Substitutions in a minibinder against a Mesorhizobium DNA-binding protein

The target is a DNA-binding protein from Mesorhizobium, or possibly one domain of it.

Target sequence: MKVKLSKISEAALAKLAVTEGSPYQLELSSKMLNSLVLRGLAVRDGETTGMTAQYTTTYKISESGEAALALVRGAKS

Starting binder sequence: SAADLPPLSERDRRALAERMQRLAAELDREREPDVRDDVRQMREVIAGIRAWLAAESDDRPVIERLAQRLFDLDKSRKRKLRRVRRRQ

Computed backbone of the complex, before any changes:
């Protein structure tokens, strides 16, 4: 199955490839970040609900996320 | 409801303290007049969050309300900053 990433999801994944952090630090919605986790493209540590999670829950790119990003970037070249 | 959320873990308390320190440092470097009131109010909220942590409080609704207010103020600040950048 081919990797399908919207422009918004690709941009979010690209931010995660450079740095890990909270939704606040990444300037990404929890909704976007949690969707990447659901797809196996990111890893989450912390709560998914509550406003403190904007600052305390951390996300980082997974190995699958790195591979997906590389494939999308290679396909565009 | 905030009352239904679990107590904030020790890991989360440390993360919150670290994030508040980093945000406070960022705010100390902010020079844009259009966000001056936002910055002032954010500092007050950060002080409240720090006090909550120092007191070792377990009042989850309070910390959620403080986090919500901080989030809203930061969103307003960033919106204003984007507007300033476009005025070049």
């Amino acid at each position: 199955m081919k990797v399908k990433l919207s422009k918004i999801s690709e941009a979010a994944l690209a931010k995660l490839a450079v740095t890990e952090g909270s939704p606040y630090q990444l300037e990404l919605s929890s909704k976007m970040l949690n969707s990447l986790v659901l797809r196996g493209l990111a890893v989450r540590d912390g709560e998914t609900t509550g406003m403190t999670a904007q600052y305390t829950t951390t996300y980082k790119i997974s190995e699958s996320g790195e591979a997906a990003l590389a494939l999308v970037r290679g396909a565009k070249s | 409801s905030a009352a239904d959320l679990p107590p904030l873990s020790e890991r989360d308390r440390r993360a919150l303290a670290e994030r508040m320190q980093r945000l406070a440092a960022e705010l100390d470097r902010e020079r844009e007049p259009d966000v001056r009131d936002d910055v002032r109010q954010m500092r007050e909220v950060i002080a409240g969050i720090r006090a909550w942590l120092a007191a070792e409080s377990d009042d989850r609704p309070v910390i959620e309300r403080l986090a919500q207010r901080l989030f809203d103020l930061d969103k307003s600040r960033k919106r204003k900053l984007r507007r300033v950048r476009r005025r070049q």

Nothing here rests on measurement; the structures and the effects on binding are all computed predictions.

1. The outcome of L23I was a predicted gain in binding over the starting design. Leu23, in the binder's first helix, had rested against the target's Tyr24, and isoleucine kept that contact while also reaching Tyr55. Nearby, the binder's Arg19 gave up a hydrogen bond to the Tyr55 backbone and settled against Tyr24. Isoleucine branches closer to the main chain than leucine does, and that shape probably fitted the tyrosines better. This mutant became the reference.

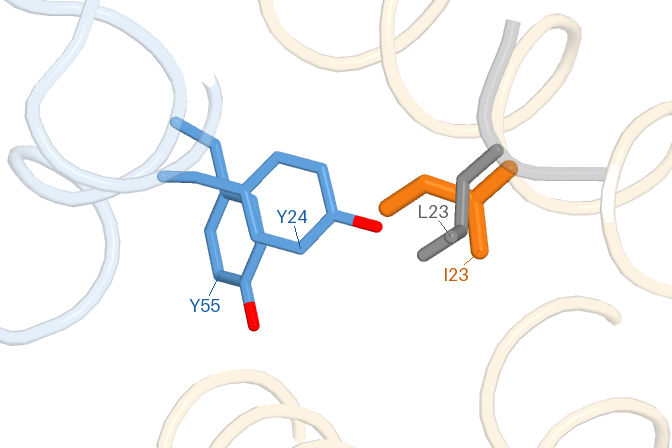
L23I beside the target's Tyr24 and Tyr55, with the old side chain in gray, the new one in orange and target residues in blue. Dashes in these pictures mark polar contacts in a single prediction; the text counts only contacts that most of the models share.

2. The R19A mutant came out with higher predicted affinity. Arg19, a turn earlier in the same helix, had lain against the target's Tyr24, Gln25 and Tyr55 and hydrogen-bonded to Gln25, whereas alanine only grazed Tyr55. A salt bridge from the binder's Lys78 to the target's Glu27 also disappeared. The contacts do not explain the gain, although a long, flexible arginine may have cost more to order and desolvate than it returned. The reference now carried both L23I and R19A.

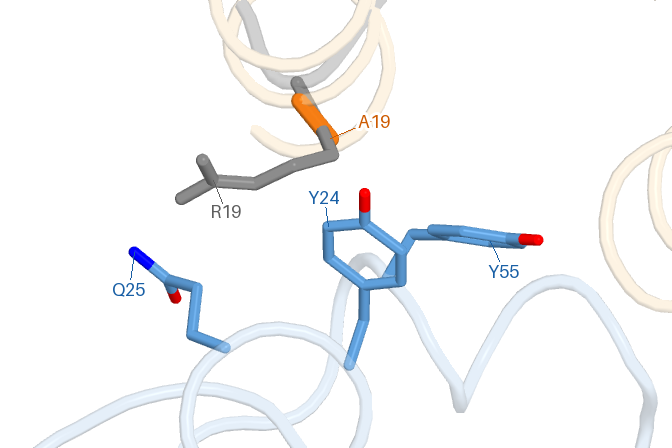
R19A with the target's Tyr24, Gln25 and Tyr55.

3. With F71K, the modelled association with the target deteriorated. Like the phenylalanine, lysine at this position in the binder's third helix lay against the target's Met51 and Gln54 and kept a main-chain hydrogen bond to Tyr55. Elsewhere, the binder's Leu16 gained contact with Tyr55, and its Glu64 met the target's Met51 more closely but lost a hydrogen bond to Thr52. A slender, charged side chain was probably a poor substitute for an aromatic ring against methionine. Phe71 was retained.

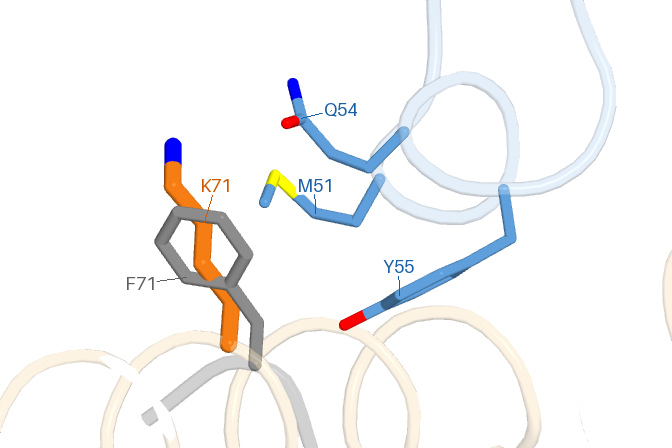
F71K with the target's Met51, Gln54 and Tyr55.

4. All told, the R11K mutant was predicted to bind much as the reference did. Arg11, in the first helix, had leaned on the target's Asp45, formed a salt bridge with it, and hydrogen-bonded to Thr58 and to the backbone of Asp45 and Thr56. Lysine preserved only the salt bridge. That suggests the charge pairing may have been enough here, with the guanidinium's hydrogen bonds adding little net benefit. Having brought no gain, the substitution was not carried forward.

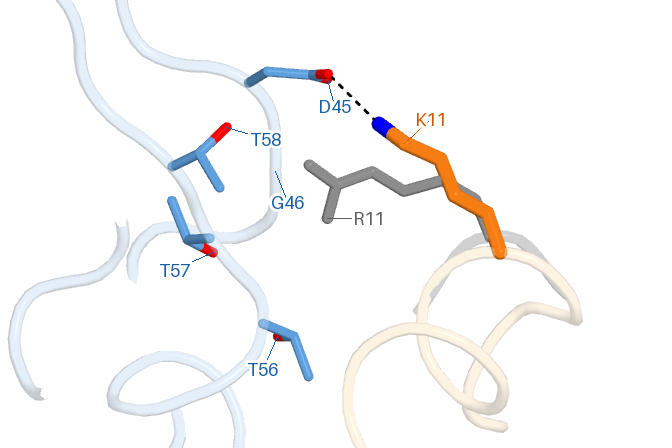
R11K with the target's Asp45, Gly46, Thr56, Thr57 and Thr58.

5. The thing to know about L70Y is that it weakened the predicted interaction. Leu70, in the third helix, had sat against the target's Tyr55, and tyrosine did too. However, the main chain of the binder's Phe71 lost its hydrogen bond to Tyr55, and the binder's Leu16 came away from the target's Thr56. The larger, more rigid side chain probably fitted only by disturbing its neighbors, and the reference kept its leucine.

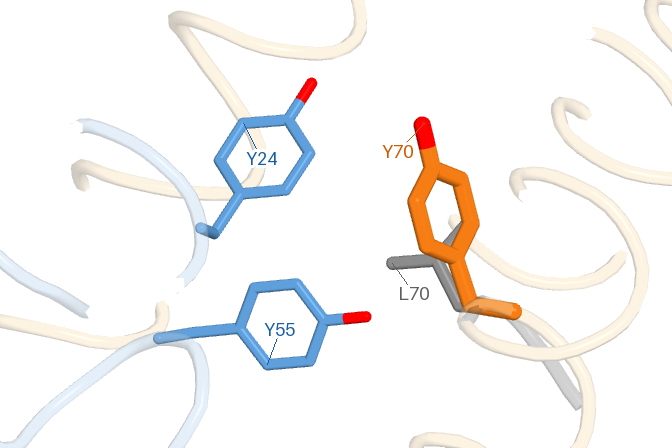
L70Y with the target's Tyr24 and Tyr55.

6. E64R registered as a large loss of predicted affinity. Glu64, in the third helix, had nestled against the target's Gly50 and hydrogen-bonded to the Met51 backbone and to Thr52, where a loop runs into a helix. Arginine merely brushed Met51, and the binder's Arg60 also lost its hydrogen bond to Thr52. A carboxylate is well suited to the free backbone amides at the start of a helix, and arginine, a hydrogen-bond donor, presumably could not take over that role. It was rejected.

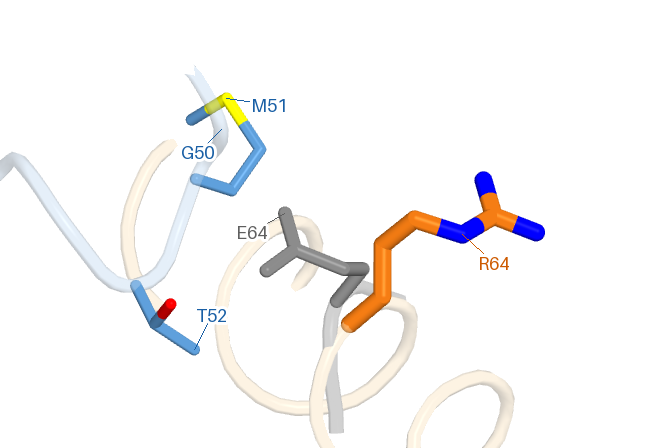
E64R with the target's Gly50, Met51 and Thr52.

7. The outcome of K78S was no real change in predicted binding. Lys78, farther along the third helix, had already lost its salt bridge to the target's Glu27 with R19A and was only skimming Tyr24. Serine made no lasting contact with the target. There was apparently little to lose at this edge of the interface, and the reference stayed as it was.

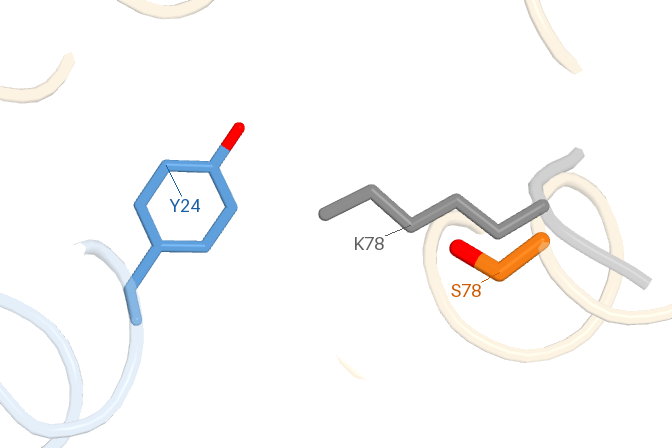
K78S with the target's Tyr24.

8. The E64K mutant came out with far lower predicted affinity. Lysine scarcely reached the target's Met51 and reproduced neither the glutamate's fit against Gly50 nor its hydrogen bonds to Met51 and Thr52. The binder's Arg60 again let go of Thr52, and its Asp12 lost contact with the target's Thr56. As with arginine, the likely trouble was a positive donor in a place that suited an acceptor. Glu64 was kept.

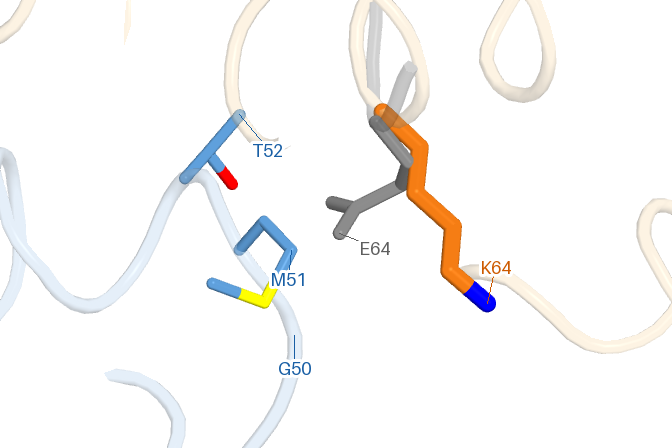
E64K with the target's Gly50, Met51 and Thr52.

9. With A15T, the modelled association held steady. Ala15, in the first helix, had touched the target's Thr56, and threonine did the same without finding another partner. There seemed to be room for its added methyl and hydroxyl groups but no particular use for them, so alanine remained in the reference.

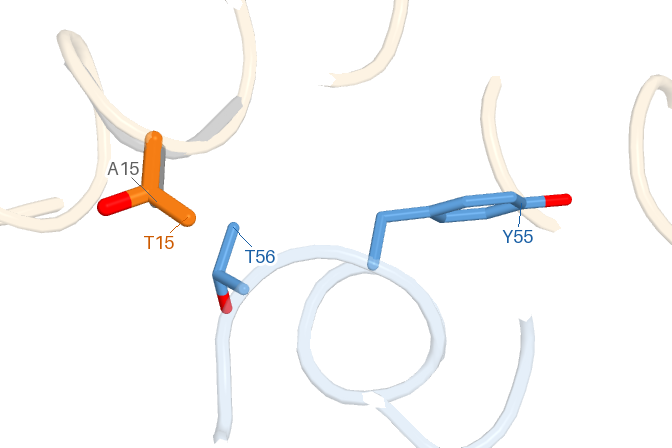
A15T with the target's Tyr55 and Thr56.

10. All told, the L70W mutant was predicted to bind far more weakly. Tryptophan still met the target's Tyr55, as leucine had, but the binder's Met20 lost contact with that tyrosine and its Phe71 drew away from the target's Gln54. Tyrosine at position 70 had been harmful and the bulkier tryptophan was worse, which points to limited space beside Tyr55. The substitution was discarded.

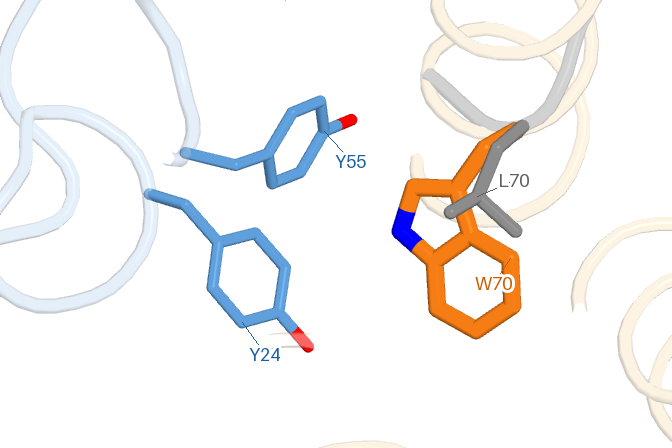
L70W with the target's Tyr24 and Tyr55.

11. The thing to know about E64I is that it greatly weakened the predicted interaction. Isoleucine made only glancing contact with the target's Met51 and Thr52, the glutamate's hydrogen bonds were gone, and the binder's Arg60 once more lost its bond to Thr52. Because isoleucine is neutral, positive charge alone could not account for the losses at position 64. What all three replacements lacked was a side-chain acceptor, the likeliest common cause. The glutamate stayed.

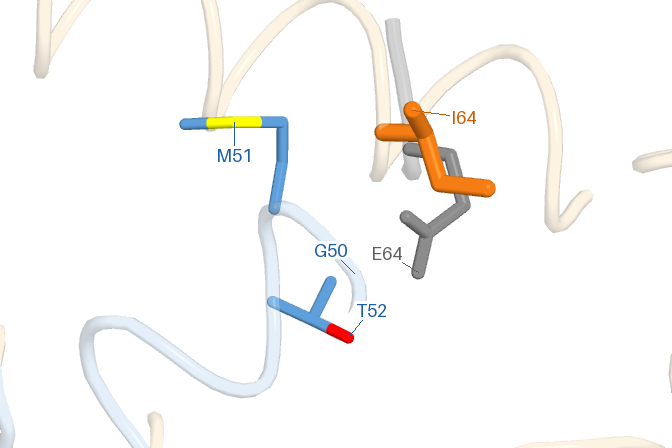
E64I with the target's Gly50, Met51 and Thr52.

12. L16D registered as a severe drop in predicted binding. Leu16, in the first helix, had rested on the target's Thr56. With aspartate there, the binder could not be placed reliably on the target, so no new contacts can be described. Putting a short, charged side chain into a hydrophobic contact probably carried a heavy desolvation cost, and it may also have unsettled the binder's own fold. Leu16 was retained.

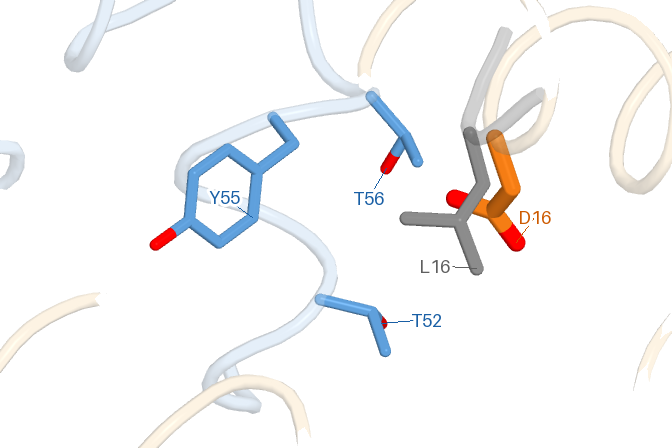
L16D, with the mutant laid onto the reference's pose, shown with the target's Thr52, Tyr55 and Thr56.

13. The outcome of D12N was essentially unchanged predicted binding. Asp12, in the first helix, had touched the target's Thr56 while sitting close to the like charge of Glu47. Asparagine kept the Thr56 contact and removed that pairing of negative charges. Since nothing was gained, the repulsion was probably mild, perhaps offset by the binder's Arg60, which formed a salt bridge with Glu47. The reference was left alone.

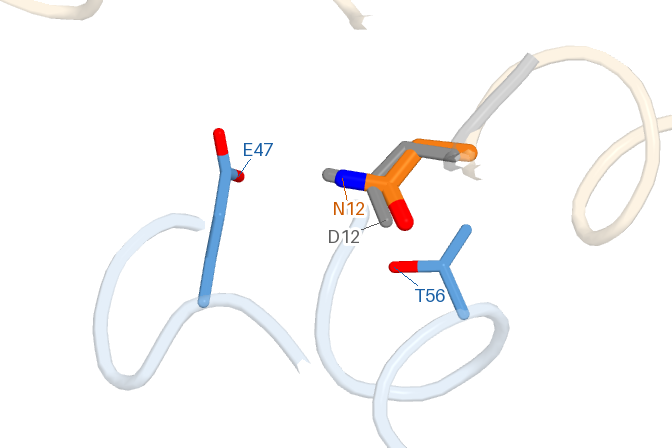
D12N with the target's Glu47 and Thr56.

14. The A15H mutant came out level with the reference in predicted affinity. Histidine kept the alanine's contact with the target's Thr56 and added a hydrogen bond to that residue's backbone. Such a bond often just replaces one made to water, which may be why it brought no advantage. Histidine was not adopted.

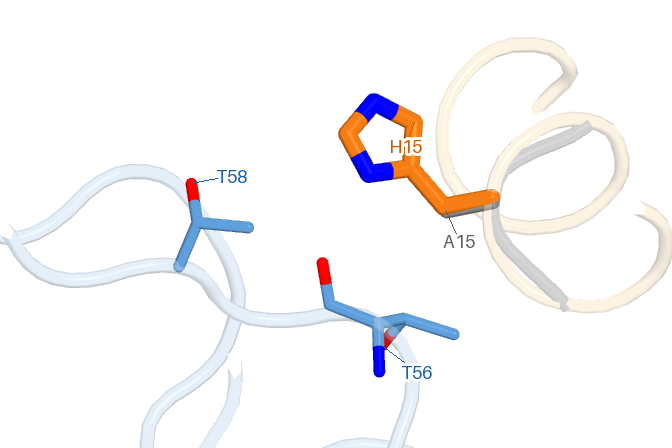
A15H with the target's Thr56 and Thr58.

15. With I63Y, the modelled association deteriorated sharply. Ile63, in the third helix, had sat against the target's Thr52, which the binder's Leu8, Arg60, Glu64 and Ala67 also surrounded. The mutant gave no dependable bound arrangement, so the explanation has to come from the reference. A long phenolic side chain probably had no room in so crowded a spot. Isoleucine was kept.

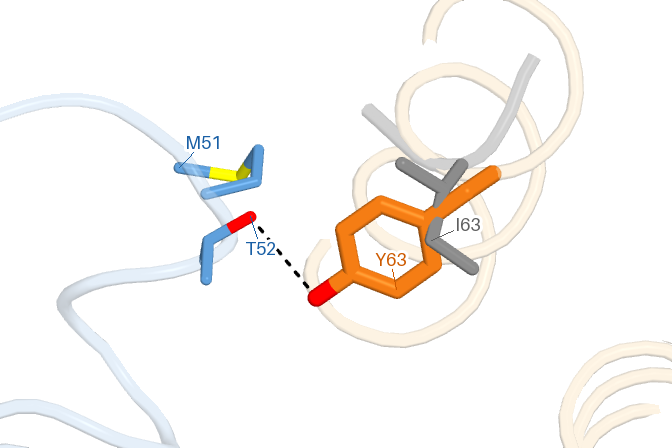
I63Y with the target's Met51 and Thr52.

16. All told, the A15Y mutant was predicted to bind about as well as the reference. Tyrosine kept the contact with the target's Thr56 and extended to Thr58, while the binder's Met20 slipped off the target's Tyr55. Those changes may have cancelled, but threonine and histidine had also made little difference, so position 15 more simply looked open and undemanding. Alanine stayed.

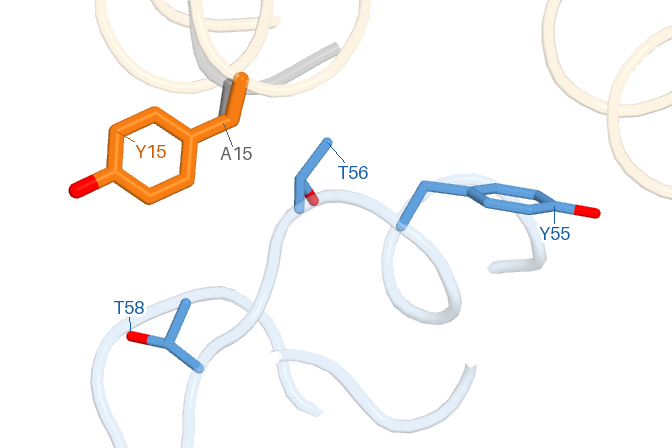
A15Y with the target's Tyr55, Thr56 and Thr58.

17. The thing to know about D12T is that it left the predicted interaction about where it was. Like asparagine, threonine stayed against the target's Thr56 and removed the negative charge near Glu47. The binder's Arg11 lost its hydrogen bonds to the backbone of the target's Asp45 and Thr56, and the binder's Arg60 lost its bond to Thr52. That this cost so little agreed with R11K, and suggested that the Arg60 bond was not the main reason for the losses at position 64. The substitution was not kept.

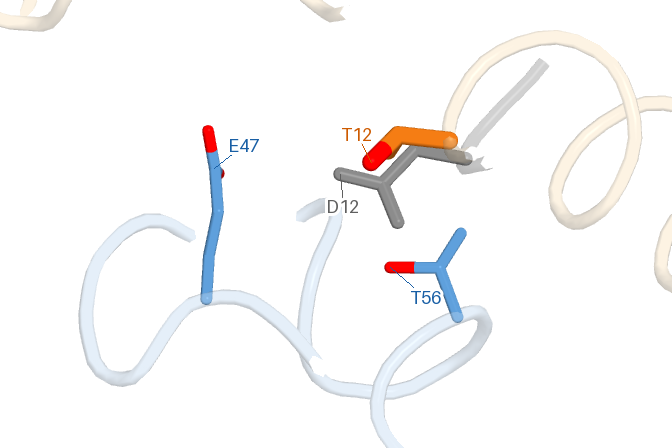
D12T with the target's Glu47 and Thr56.

The best design overall was the double mutant carrying L23I and R19A. It was predicted to bind far better than the starting design, and its interface was modelled with confidence. That interface also included a hydrogen bond from the binder's Glu26 to the target's Tyr24, which the starting design lacked.

Final binder sequence: SAADLPPLSERDRRALAEAMQRIAAELDREREPDVRDDVRQMREVIAGIRAWLAAESDDRPVIERLAQRLFDLDKSRKRKLRRVRRRQ

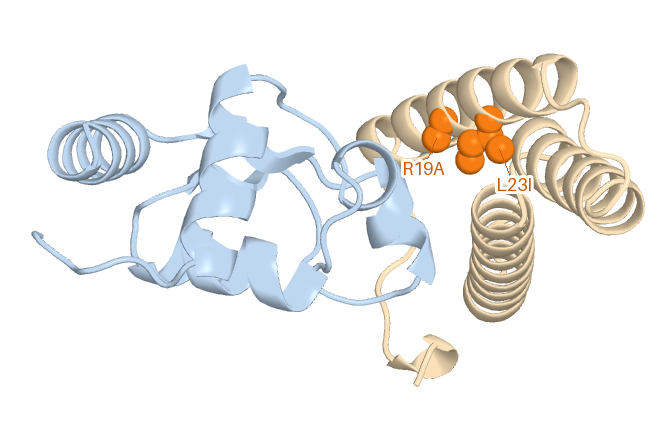
The whole final complex, with the target in pale blue, the binder in pale orange and the side chains changed by L23I and R19A as orange spheres.

For this target, the predictions favor a binder that fits closely around the stretch from Gly50 to Thr56 and reaches across to Tyr24. The clearest polar preference is for glutamate at binder position 64, hydrogen-bonded to the target's Met51 backbone and Thr52; basic or aliphatic replacements there are best avoided. The rest of the core calls for well-sized hydrophobic side chains on the binder: Leu16 against Thr56, Ile63 against Thr52, Leu70 against Tyr55, Phe71 against Met51 and Gln54, and Ile23 against Tyr24 and Tyr55. Beside those tyrosines, alanine is favored over arginine at binder position 19.

The predictions are more permissive at the rim. Arginine or lysine at binder position 11 can pair with the target's Asp45, and positions 12, 15 and 78 accepted every substitution tried, with no modelled benefit from extra contacts or from relieving the like charge near the target's Glu47. They argue against putting charge at binder positions 16 and 71, and against large aromatic rings at 63 and 70.